Scientist: The target is a DNA binding domain protein of the excisionase family from Caldicellulosiruptor, and the binder is an antibody Fv with a heavy and a light chain, each numbered sequentially.

Target sequence: MEIINLQKQREKIKRATYSIEEVAKLLGVSYKLASKLVHSKGFPKIQIGRRILIPKDLFWEWLKNNPEIKI

Starting design: VH: QVQLVESGPEMRKPGESLKISCKTSGYTSTNYFQAWVRQLPGKGLQWMGIIFPGGSGSRYHPSVQGHVTMSTDSSLTTAYLQWSSLKASDTGIYYCARWSIETLLTGDQYSWGQGTLVTVSS VL: DIQLTQSPDSLAVSLGERATINCKSSQSVLLSGTGGKRIAWYQHKSGQPPKLLFFWDSTRASGVSDRFSGSGSGTDFTLTIDNLQAEDVALYYCQHGSILSFNFGQGTKLEIK

Computed backbone of the complex, before any changes:
């Protein structure tokens, strides 16, 4: 029972956030460039330990408000 | 499956206005992107722009910046491509393409409309 | 921004022979972390929407003949059509897309010799 709940929580987090690698794929750029963008001021992110997660809804709002991306 | 149905063929004279449409069925998400792609006579496929439904995130190819306007309706099911003043050089076939954000992550196909023929001549 | 250049611009090949179409990107399309290459190939016949043929590092699109194959590395990519059939007469495009741009090569016209 507890293992199933942990798997459901992990899947919910995966559905709600992008990784830096996924942001790189969406933008069509290298991981290095995507990481630079994600670490920049004002970029929507959540840090959990070593991991950086990008909330999907906040990323899309950010993108709509930043039509020209400067790295 | 997402299906895109474009408005019918159009014939116009230079200087006239035109608004063509691309209606999407079978989805309810607002996280779709949509592109307009054209083929002018004797030319290859050229993207014209990418629009975020319901937002200000439109990106135009420089060759059409200021000449066309992309928009969506309030329900986000219909996308529009609009000219305030057509030129003869606008004669061509206009496709809409739509994808979920997840399409870019998985490598899956964009959904395409059937194309709208626009003819602009004196 | 990534630009794609195809060669040749046009190609005439006899029925049953092999057609080869090349695409070169202005910079590497290898994305970090996945090793994936984001080049797609499209077939475009008059009066129809573009049809996806092949993703690089993924499977052939559904309903596409195994006569079609794709290969490539770095900035150079190739579409090969073996045992050419009359229905293969079309324009062929390589394509790279993201949420920022939706780029096509200039196209290659394939005809029967």
């Amino acid at each position: 029972m507890e293992i199933i709940n942990l798997q459901k929580q992990r899947e919910k987090i995966k559905r709600a956030t992008y990784s830096i690698e996924e942001v790189a794929k969406l933008l069509g750029v290298s991981y290095k460039l995507a990481s630079k963008l994600v670490h920049s001021k004002g970029f929507p992110k959540i840090q959990i330990g070593r991991r950086i997660l990008i909330p999907k809804d906040l990323f899309w709002e950010w993108l709509k408000n930043n039509p020209e991306i400067k790295i | 499956q997402v299906q895109l149905v474009e408005s019918g063929p159009e014939m116009r004279k230079p200087g006239e206005s035109l608004k063509i449409s691309c209606k999407t069925s079978g989805y309810t998400s607002t996280n779709y992107f949509q592109a307009w792609v054209r083929q002018l006579p004797g030319k290859g496929l050229q993207w014209m722009g990418i629009i975020f439904p319901g937002g200000s995130g439109s990106r135009y190819h420089p060759s059409v910046q200021g000449h066309v306007t992309m928009s969506t309706d309030s329900s986000l099911t219909t996308a529009y491509l609009q000219w305030s003043s057509l030129k003869a050089s606008d004669t061509g076939i206009y496709y809409c393409a739509r994808w979920s954000i997840e399409t870019l992550l998985t490598g899956d196909q964009y959904s395409w409309g059937q194309g709208t023929l626009v003819t602009v001549s004196s | 921004d990534i630009q794609l250049t195809q060669s040749p611009d046009s190609l005439a090949v006899s029925l049953g022979e092999r057609a080869t179409i090349n695409c070169k990107s202005s910079q590497s399309v290898l994305l970090s972390g996945t090793g994936g290459k984001r080049i797609a190939w499209y077939q475009h016949k008059s009066g129809q929407p573009p049809k996806l043929l092949f993703f690089w590092d993924s499977t052939r699109a559904s309903g596409v003949s195994d006569r079609f194959s794709g290969s490539g590395s770095g900035t150079d990519f190739t579409l090969t059509i073996d045992n050419l059939q009359a229905e293969d007469v079309a324009l062929y495009y390589c394509q790279h897309g993201s949420i920022l741009s939706f780029n096509f090569g200039q196209g290659t016209k394939l005809e029967i010799k």

Both the structures and the effects we discuss are computed: each effect reflects how a structure prediction model scores the interface, and no experiment has confirmed any of them. The first variant puts light S32R into the starting design. What does that mutation do?

Colleague: It is predicted to be neutral, so the starting design stays the best design so far. Light S32 is in CDR-L1, and the mutation swaps a small polar side chain for a long, positively charged one. The model doesn't place either version reliably on the target, so there are no trustworthy contacts to explain the result.

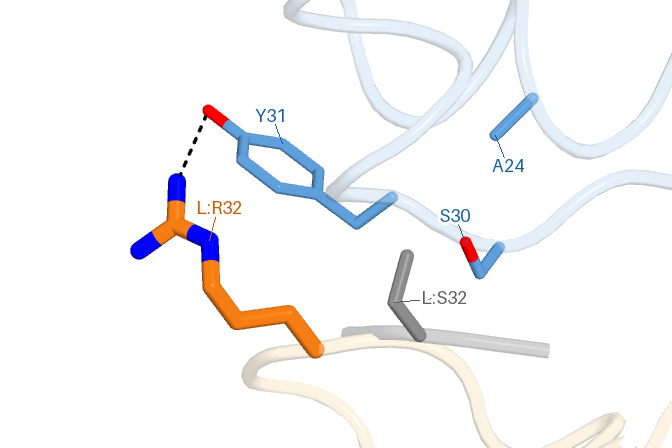
Close-up of light S32R, with the old side chain in gray, the new one in orange and target residues A24, S30 and Y31 in blue. Throughout, dashed lines are the polar contacts of just the one model drawn; the description keeps to bonds found in a majority of the models.

Scientist: At the same position, what about light S32T, again in the starting design?

Colleague: This mutation is also predicted to be tolerated, with no real change, and it isn't carried forward. Threonine keeps serine's hydroxyl and adds a methyl group, a modest change. The placement is still too uncertain to say what either side chain touches.

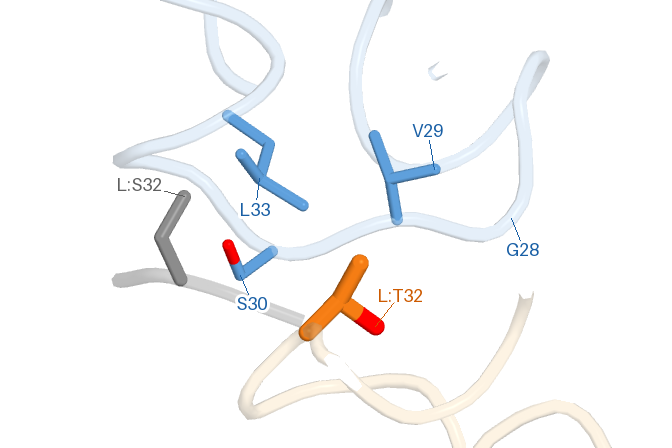
Close-up of light S32T, with target residues G28, V29, S30 and L33.

Scientist: Now the heavy chain. Heavy L105V trims a hydrophobic residue in CDR-H3, still in the starting design. How does that variant fare?

Colleague: It is expected to hurt, so leucine stays. Valine is also hydrophobic but shorter, and the lost reach may matter. That is only an inference from size, because neither version has a dependable pose to check it against.

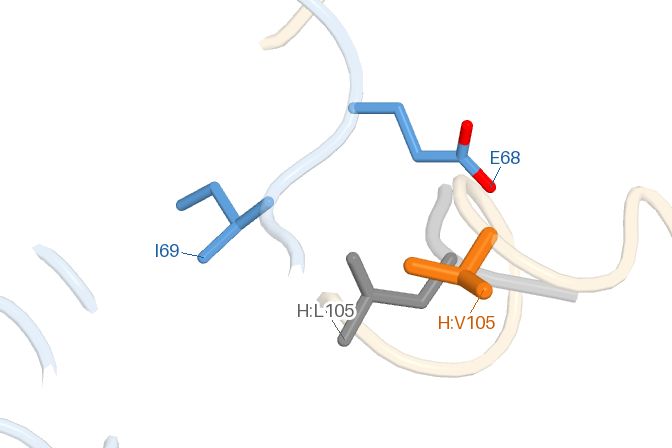
Close-up of heavy L105V, with target residues E68 and I69.

Scientist: The next variant makes three heavy-chain mutations to the starting design at once: N31D and F33V in CDR-H1, and G57V in CDR-H2. Do they help together?

Colleague: Yes, the trio is predicted to stabilize the complex, and it becomes the best design so far. The old contacts can't be read, but some new ones can. V57 now rests against the target's K64, V33 only grazes the target's W60, and D31 settles on nothing. Valine may help at 57 by offering a hydrophobic surface that glycine lacks, but the three mutations came together, so none can be credited alone.

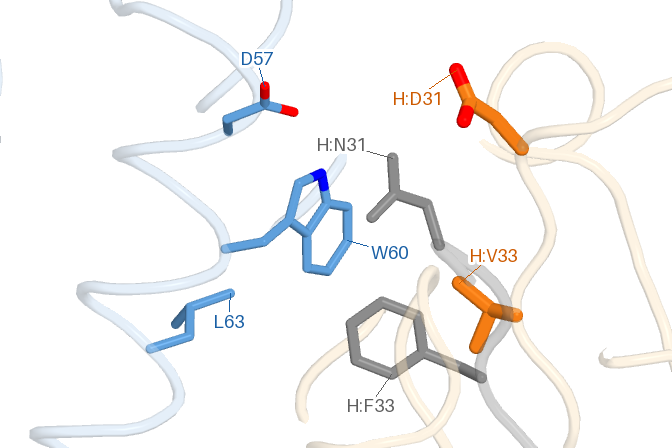
Close-up of heavy F33V and N31D, with target residues D57, W60 and L63.

Scientist: With D31, V33 and V57 in place, the next variant adds heavy F52H in CDR-H2. What happens when that phenylalanine becomes histidine?

Colleague: The mutation is predicted to be advantageous, and H52 is carried forward. Phenylalanine lies against the target's W60 and L63, and histidine keeps both contacts. It is still aromatic, though smaller and more polar. The contact list doesn't explain the gain. If anything it shows losses elsewhere: V57 no longer rests on K64, and light S98 gives up a hydrogen bond to the backbone of the target's L27.

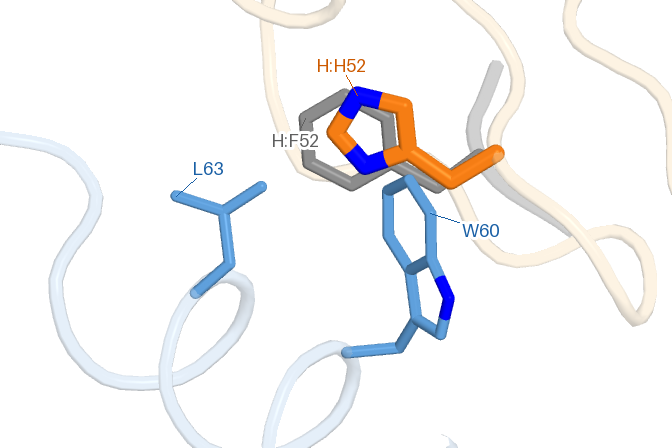
Close-up of heavy F52H, with target residues W60 and L63.

Scientist: From there, one variant pairs heavy R59T in CDR-H2 with light S98H in CDR-L3. Is that pair any good?

Colleague: It is predicted to destabilize the complex, so R59 and S98 both stay. R59 lies against the target's P67 and hydrogen-bonds to its backbone, while T59 makes only slight contact there. Light H98 gains a hydrogen bond to the backbone of the target's L26, but the whole pose shifts. Light I99 and L100 then lose contacts with L26, L27 and F59. Threonine's shorter side chain may be part of the problem, though this pair can't separate the two mutations.

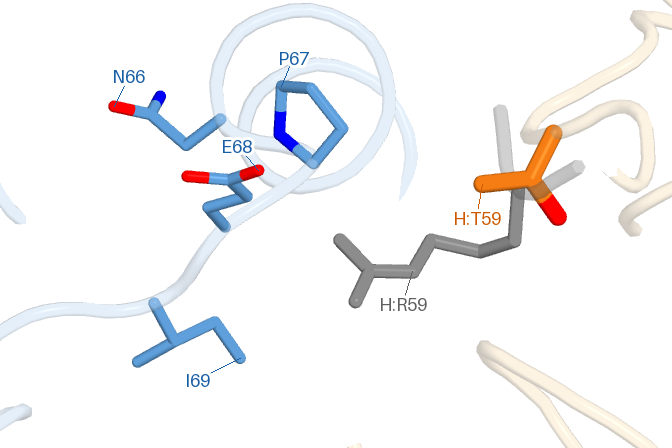
Close-up of heavy R59T, with target residues N66, P67, E68 and I69.

Scientist: Back to light 32, this time with S32N in the best design so far. Does asparagine change anything?

Colleague: Not noticeably; the variant is predicted to be about equal, and serine is kept. S32 lightly touches the target's E21, K25 and Y31, whereas N32 sits more firmly against Y31. Heavy I101 and light H96 also pick up contacts, with Y18 and G28 of the target. Those extra contacts bring no predicted benefit, a reminder that counting contacts isn't enough.

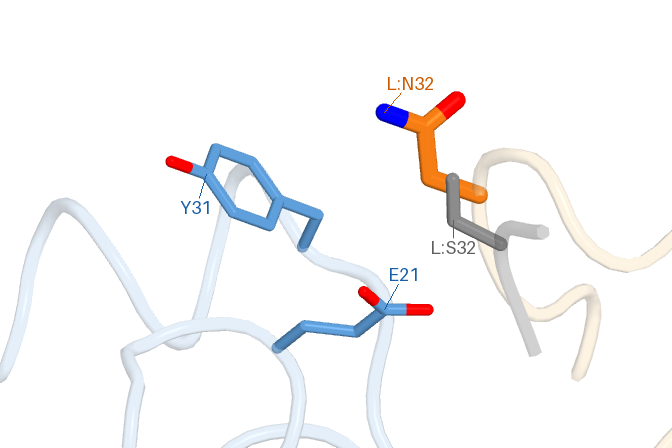
Close-up of light S32N, with target residues E21 and Y31.

Scientist: The next variant carries two light-chain mutations, T34K in CDR-L1 and S98R in CDR-L3. What is the verdict on those?

Colleague: Together they are predicted to be severely damaging, and neither is kept. T34 has only a faint contact with the target's K25, and K34 has no lasting one. S98 rests against the target's L27, and R98 mostly loses that contact. The pose shifts, and although heavy D31 gains a salt bridge with the target's K56, that doesn't rescue the variant. A bulky, charged arginine may suit the spot beside a leucine poorly, but the blame can't be divided between the two mutations.

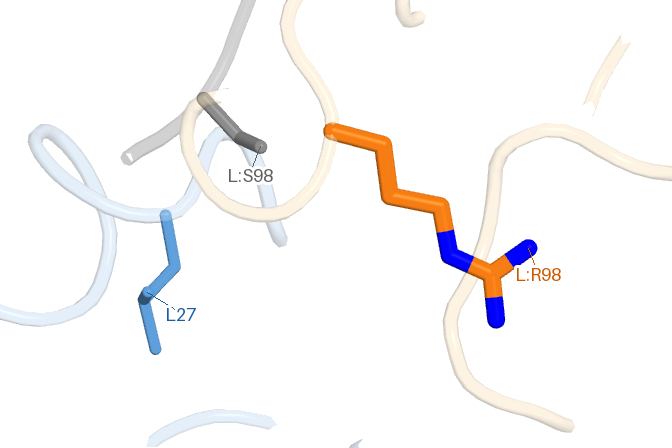
Close-up of light S98R, with target residue L27.

Scientist: Then what does light T34N do alone, in the same best design so far?

Colleague: It is predicted to be tolerated, with no meaningful change, so T34 remains. The faint touch on the target's K25 disappears, while light H96 and S98 gain hydrogen bonds to the backbone of G28 and L27. A position with so little contact probably has little to lose.

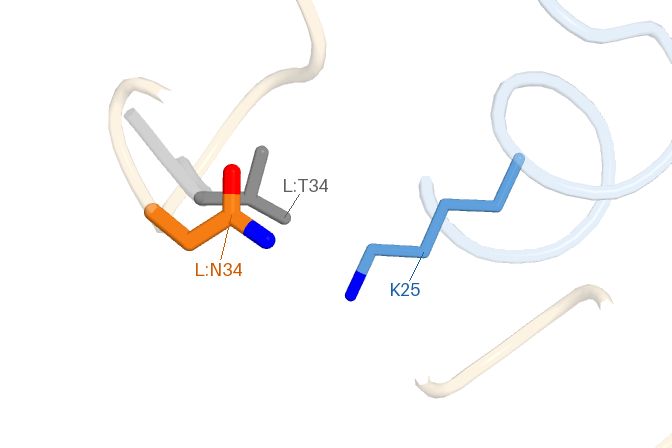
Close-up of light T34N, with target residue K25.

Scientist: Next come four mutations at once: heavy G55S and I101T, with light T34K and R38L. How does that variant do?

Colleague: It is expected to help, and all four mutations are carried forward. S55 now rests on the target's W60, where glycine had no lasting contact. L38 sits against G28 and V29, whereas R38 only brushed K25. I101 loses its firm contact with L26 and W60 when it becomes threonine, and K34 again holds on to nothing. Swapping R38 for leucine removes a positive charge near the target's positive K25, which may help. Still, the gain belongs to the set, not to any one member.

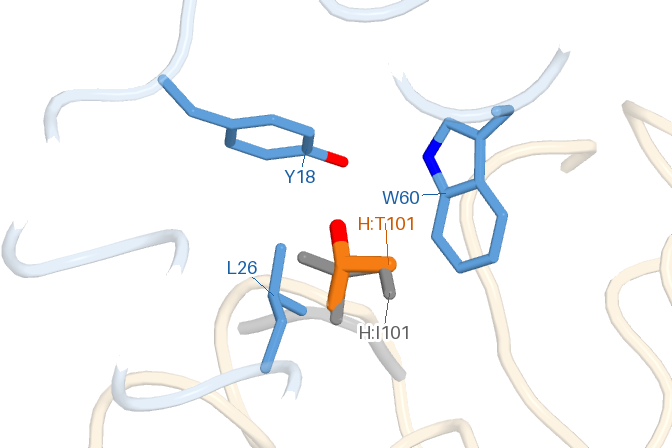
Close-up of heavy I101T, with target residues Y18, L26 and W60.

Scientist: Heavy 52 comes up again, with H52V in this updated design. Can valine replace histidine?

Colleague: The mutation is predicted to be damaging, so H52 stays. Valine still rests on the target's W60, but it isn't aromatic, which may make it a poorer partner for a tryptophan. Contacts nearby weaken too: V57 leaves W60, R59 leaves P67 and light L38 leaves V29.

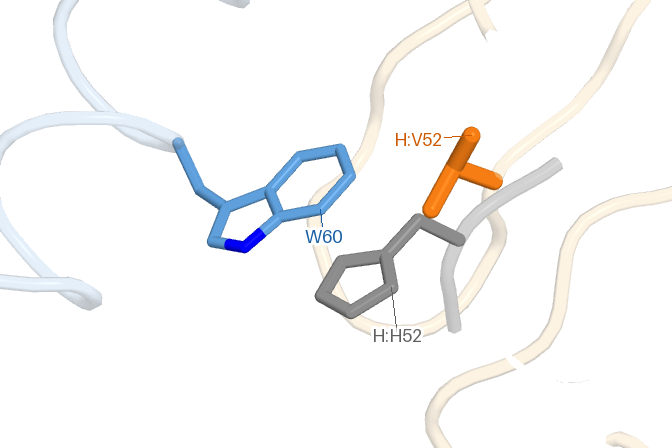
Close-up of heavy H52V, with target residue W60.

Scientist: What about two mutations in CDR-L3, light H96Y and I99S?

Colleague: This pair is predicted to destabilize the complex strongly, and both original residues are retained. I99 covers the target's L26, L27, F59, W60 and L63. S99 keeps the backbone pairing with L26 but touches only that residue. Y96 keeps a hydrogen bond to the backbone of G28 yet no longer lies against it. A small, polar serine probably can't cover such a hydrophobic patch, although the variant doesn't isolate it.

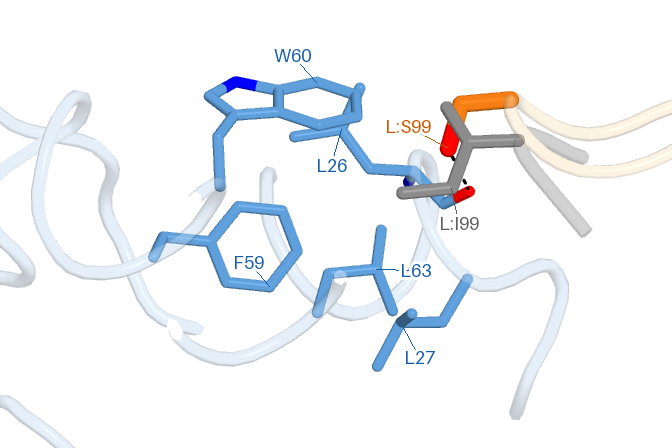
Close-up of light I99S, with target residues L26, L27, F59, W60 and L63.

Scientist: Heavy L104I is a subtler swap in CDR-H3. Does it matter?

Colleague: It is predicted to make no real difference, and leucine stays. Both residues rest against the target's L26. They are equally hydrophobic in character and the same size, which fits the flat result.

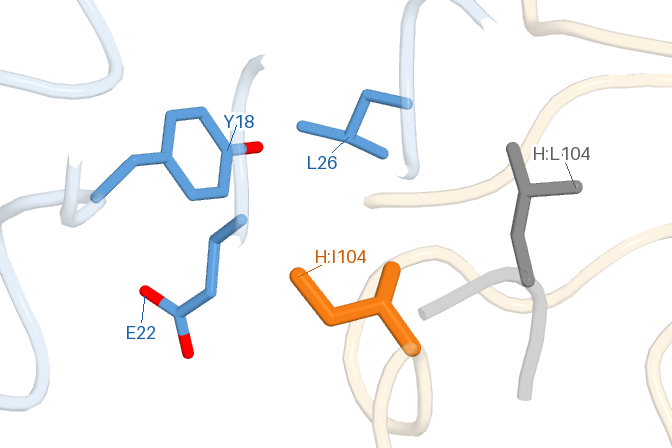
Close-up of heavy L104I, with target residues Y18, E22 and L26.

Scientist: A much larger change follows, with four heavy-chain mutations: D31L, H52M, V57H and R59H. Does the design survive it?

Colleague: Poorly; the variant is predicted to be heavily damaging, and none of the four is kept. Before the change, H52 sits on the target's W60, V57 on W60, L63 and K64, and R59 on P67, with D31 just reaching Y18. Afterwards the model finds no reliable placement, so the new contacts can't be read. Three contact-making residues change at once, which may be too much, but no single mutation can be blamed.

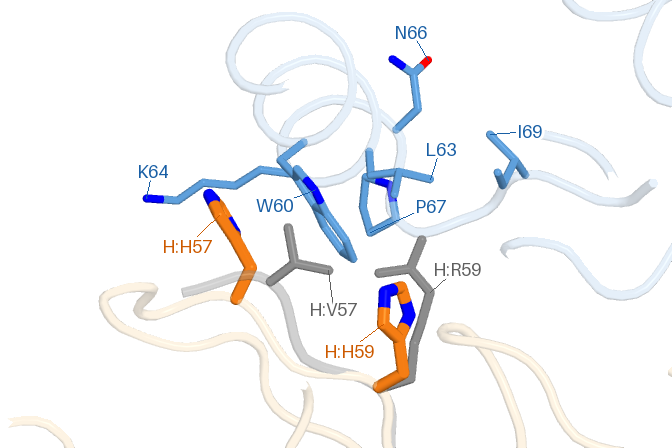
Close-up of heavy V57H and R59H, with target residues W60, L63, K64, N66, P67 and I69.

Scientist: The next variant fills two glycine positions, with heavy G54K in CDR-H2 and light G97I in CDR-L3. Is that useful?

Colleague: The pair is predicted to be advantageous and joins the best design so far. The contacts at the two sites don't explain why: K54 has no lasting partner, and I97, like G97, only grazes the target's G28. Elsewhere, heavy L105 gains contact with Y18, and light S98 trades its packing against L27 for a hydrogen bond to that residue's backbone. Which mutation matters more is unknown.

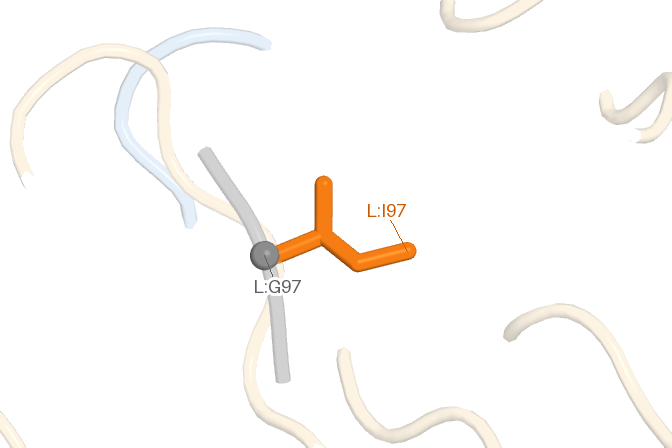
Close-up of light G97I, with no target residue near enough to be drawn.

Scientist: And heavy R59G, made alone in that design?

Colleague: It is expected to hurt, so arginine stays. R59 hydrogen-bonds to the backbone of the target's N66 and lies against P67. Glycine, having no side chain, loses both contacts, which probably accounts for the drop. Here the effect belongs to position 59 alone.

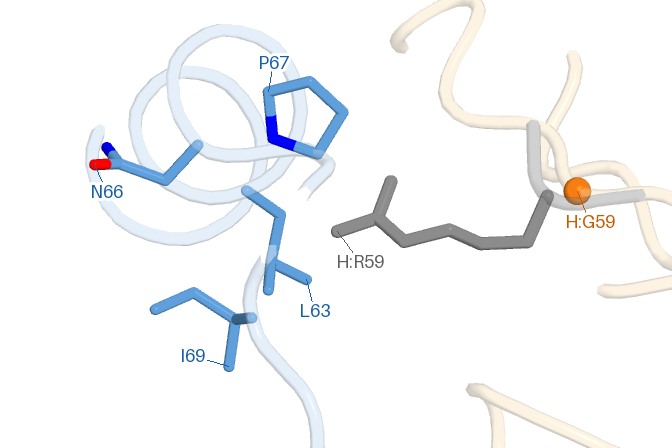
Close-up of heavy R59G, with target residues L63, N66, P67 and I69.

Scientist: So which design comes out on top overall?

Colleague: The one with heavy G54K and light G97I added to the earlier gains. It is predicted to be far better than the start, and its modelled interface is moderately confident.

Final design: VH: QVQLVESGPEMRKPGESLKISCKTSGYTSTDYVQAWVRQLPGKGLQWMGIIHPKSSVSRYHPSVQGHVTMSTDSSLTTAYLQWSSLKASDTGIYYCARWSTETLLTGDQYSWGQGTLVTVSS VL: DIQLTQSPDSLAVSLGERATINCKSSQSVLLSGKGGKLIAWYQHKSGQPPKLLFFWDSTRASGVSDRFSGSGSGTDFTLTIDNLQAEDVALYYCQHISILSFNFGQGTKLEIK

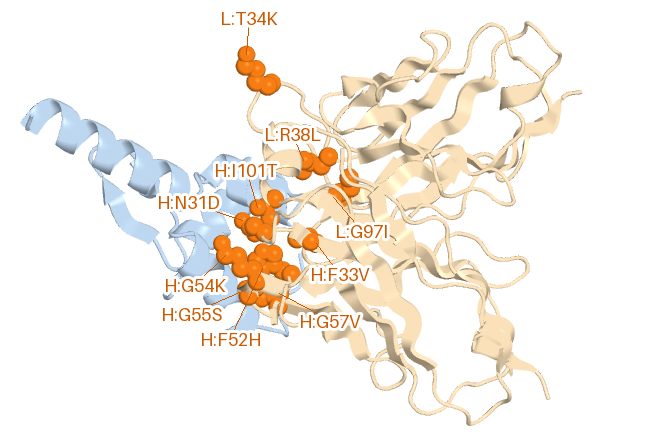
The whole final complex, with the target in pale blue, the binder in pale orange and the side chains that differ from the start as orange spheres.

Scientist: What does this target want from a binder, then?

Colleague: The predictions favor covering a hydrophobic patch around the target's L26, L27, F59, W60 and L63, and holding its edges with hydrogen bonds. At heavy 52, facing W60, histidine is preferred over both phenylalanine and valine. Heavy 59 wants arginine, to reach N66 and P67: glycine alone hurts, and threonine and histidine appear only in losing combinations.

Light 99 appears to need a large hydrophobic residue such as isoleucine, and heavy 104 accepts leucine or isoleucine against L26. Heavy 105 favors leucine over valine, and in the final model it reaches Y18, E22, K25 and L26. Valine at heavy 57, serine at heavy 55 and leucine at light 38 all make good contacts, but each arrived with other mutations, so their separate value is unproven.

Light 98 is best left as a small serine, since histidine and arginine both appear in losing pairs. Light 32 is forgiving, with arginine, threonine and asparagine all neutral. Light 34 accepts asparagine, while lysine there appears in one losing and one winning combination.

The main things to avoid are stripping side chains from the hydrophobic patch, shortening the arginine at heavy 59, and changing several contact residues at once.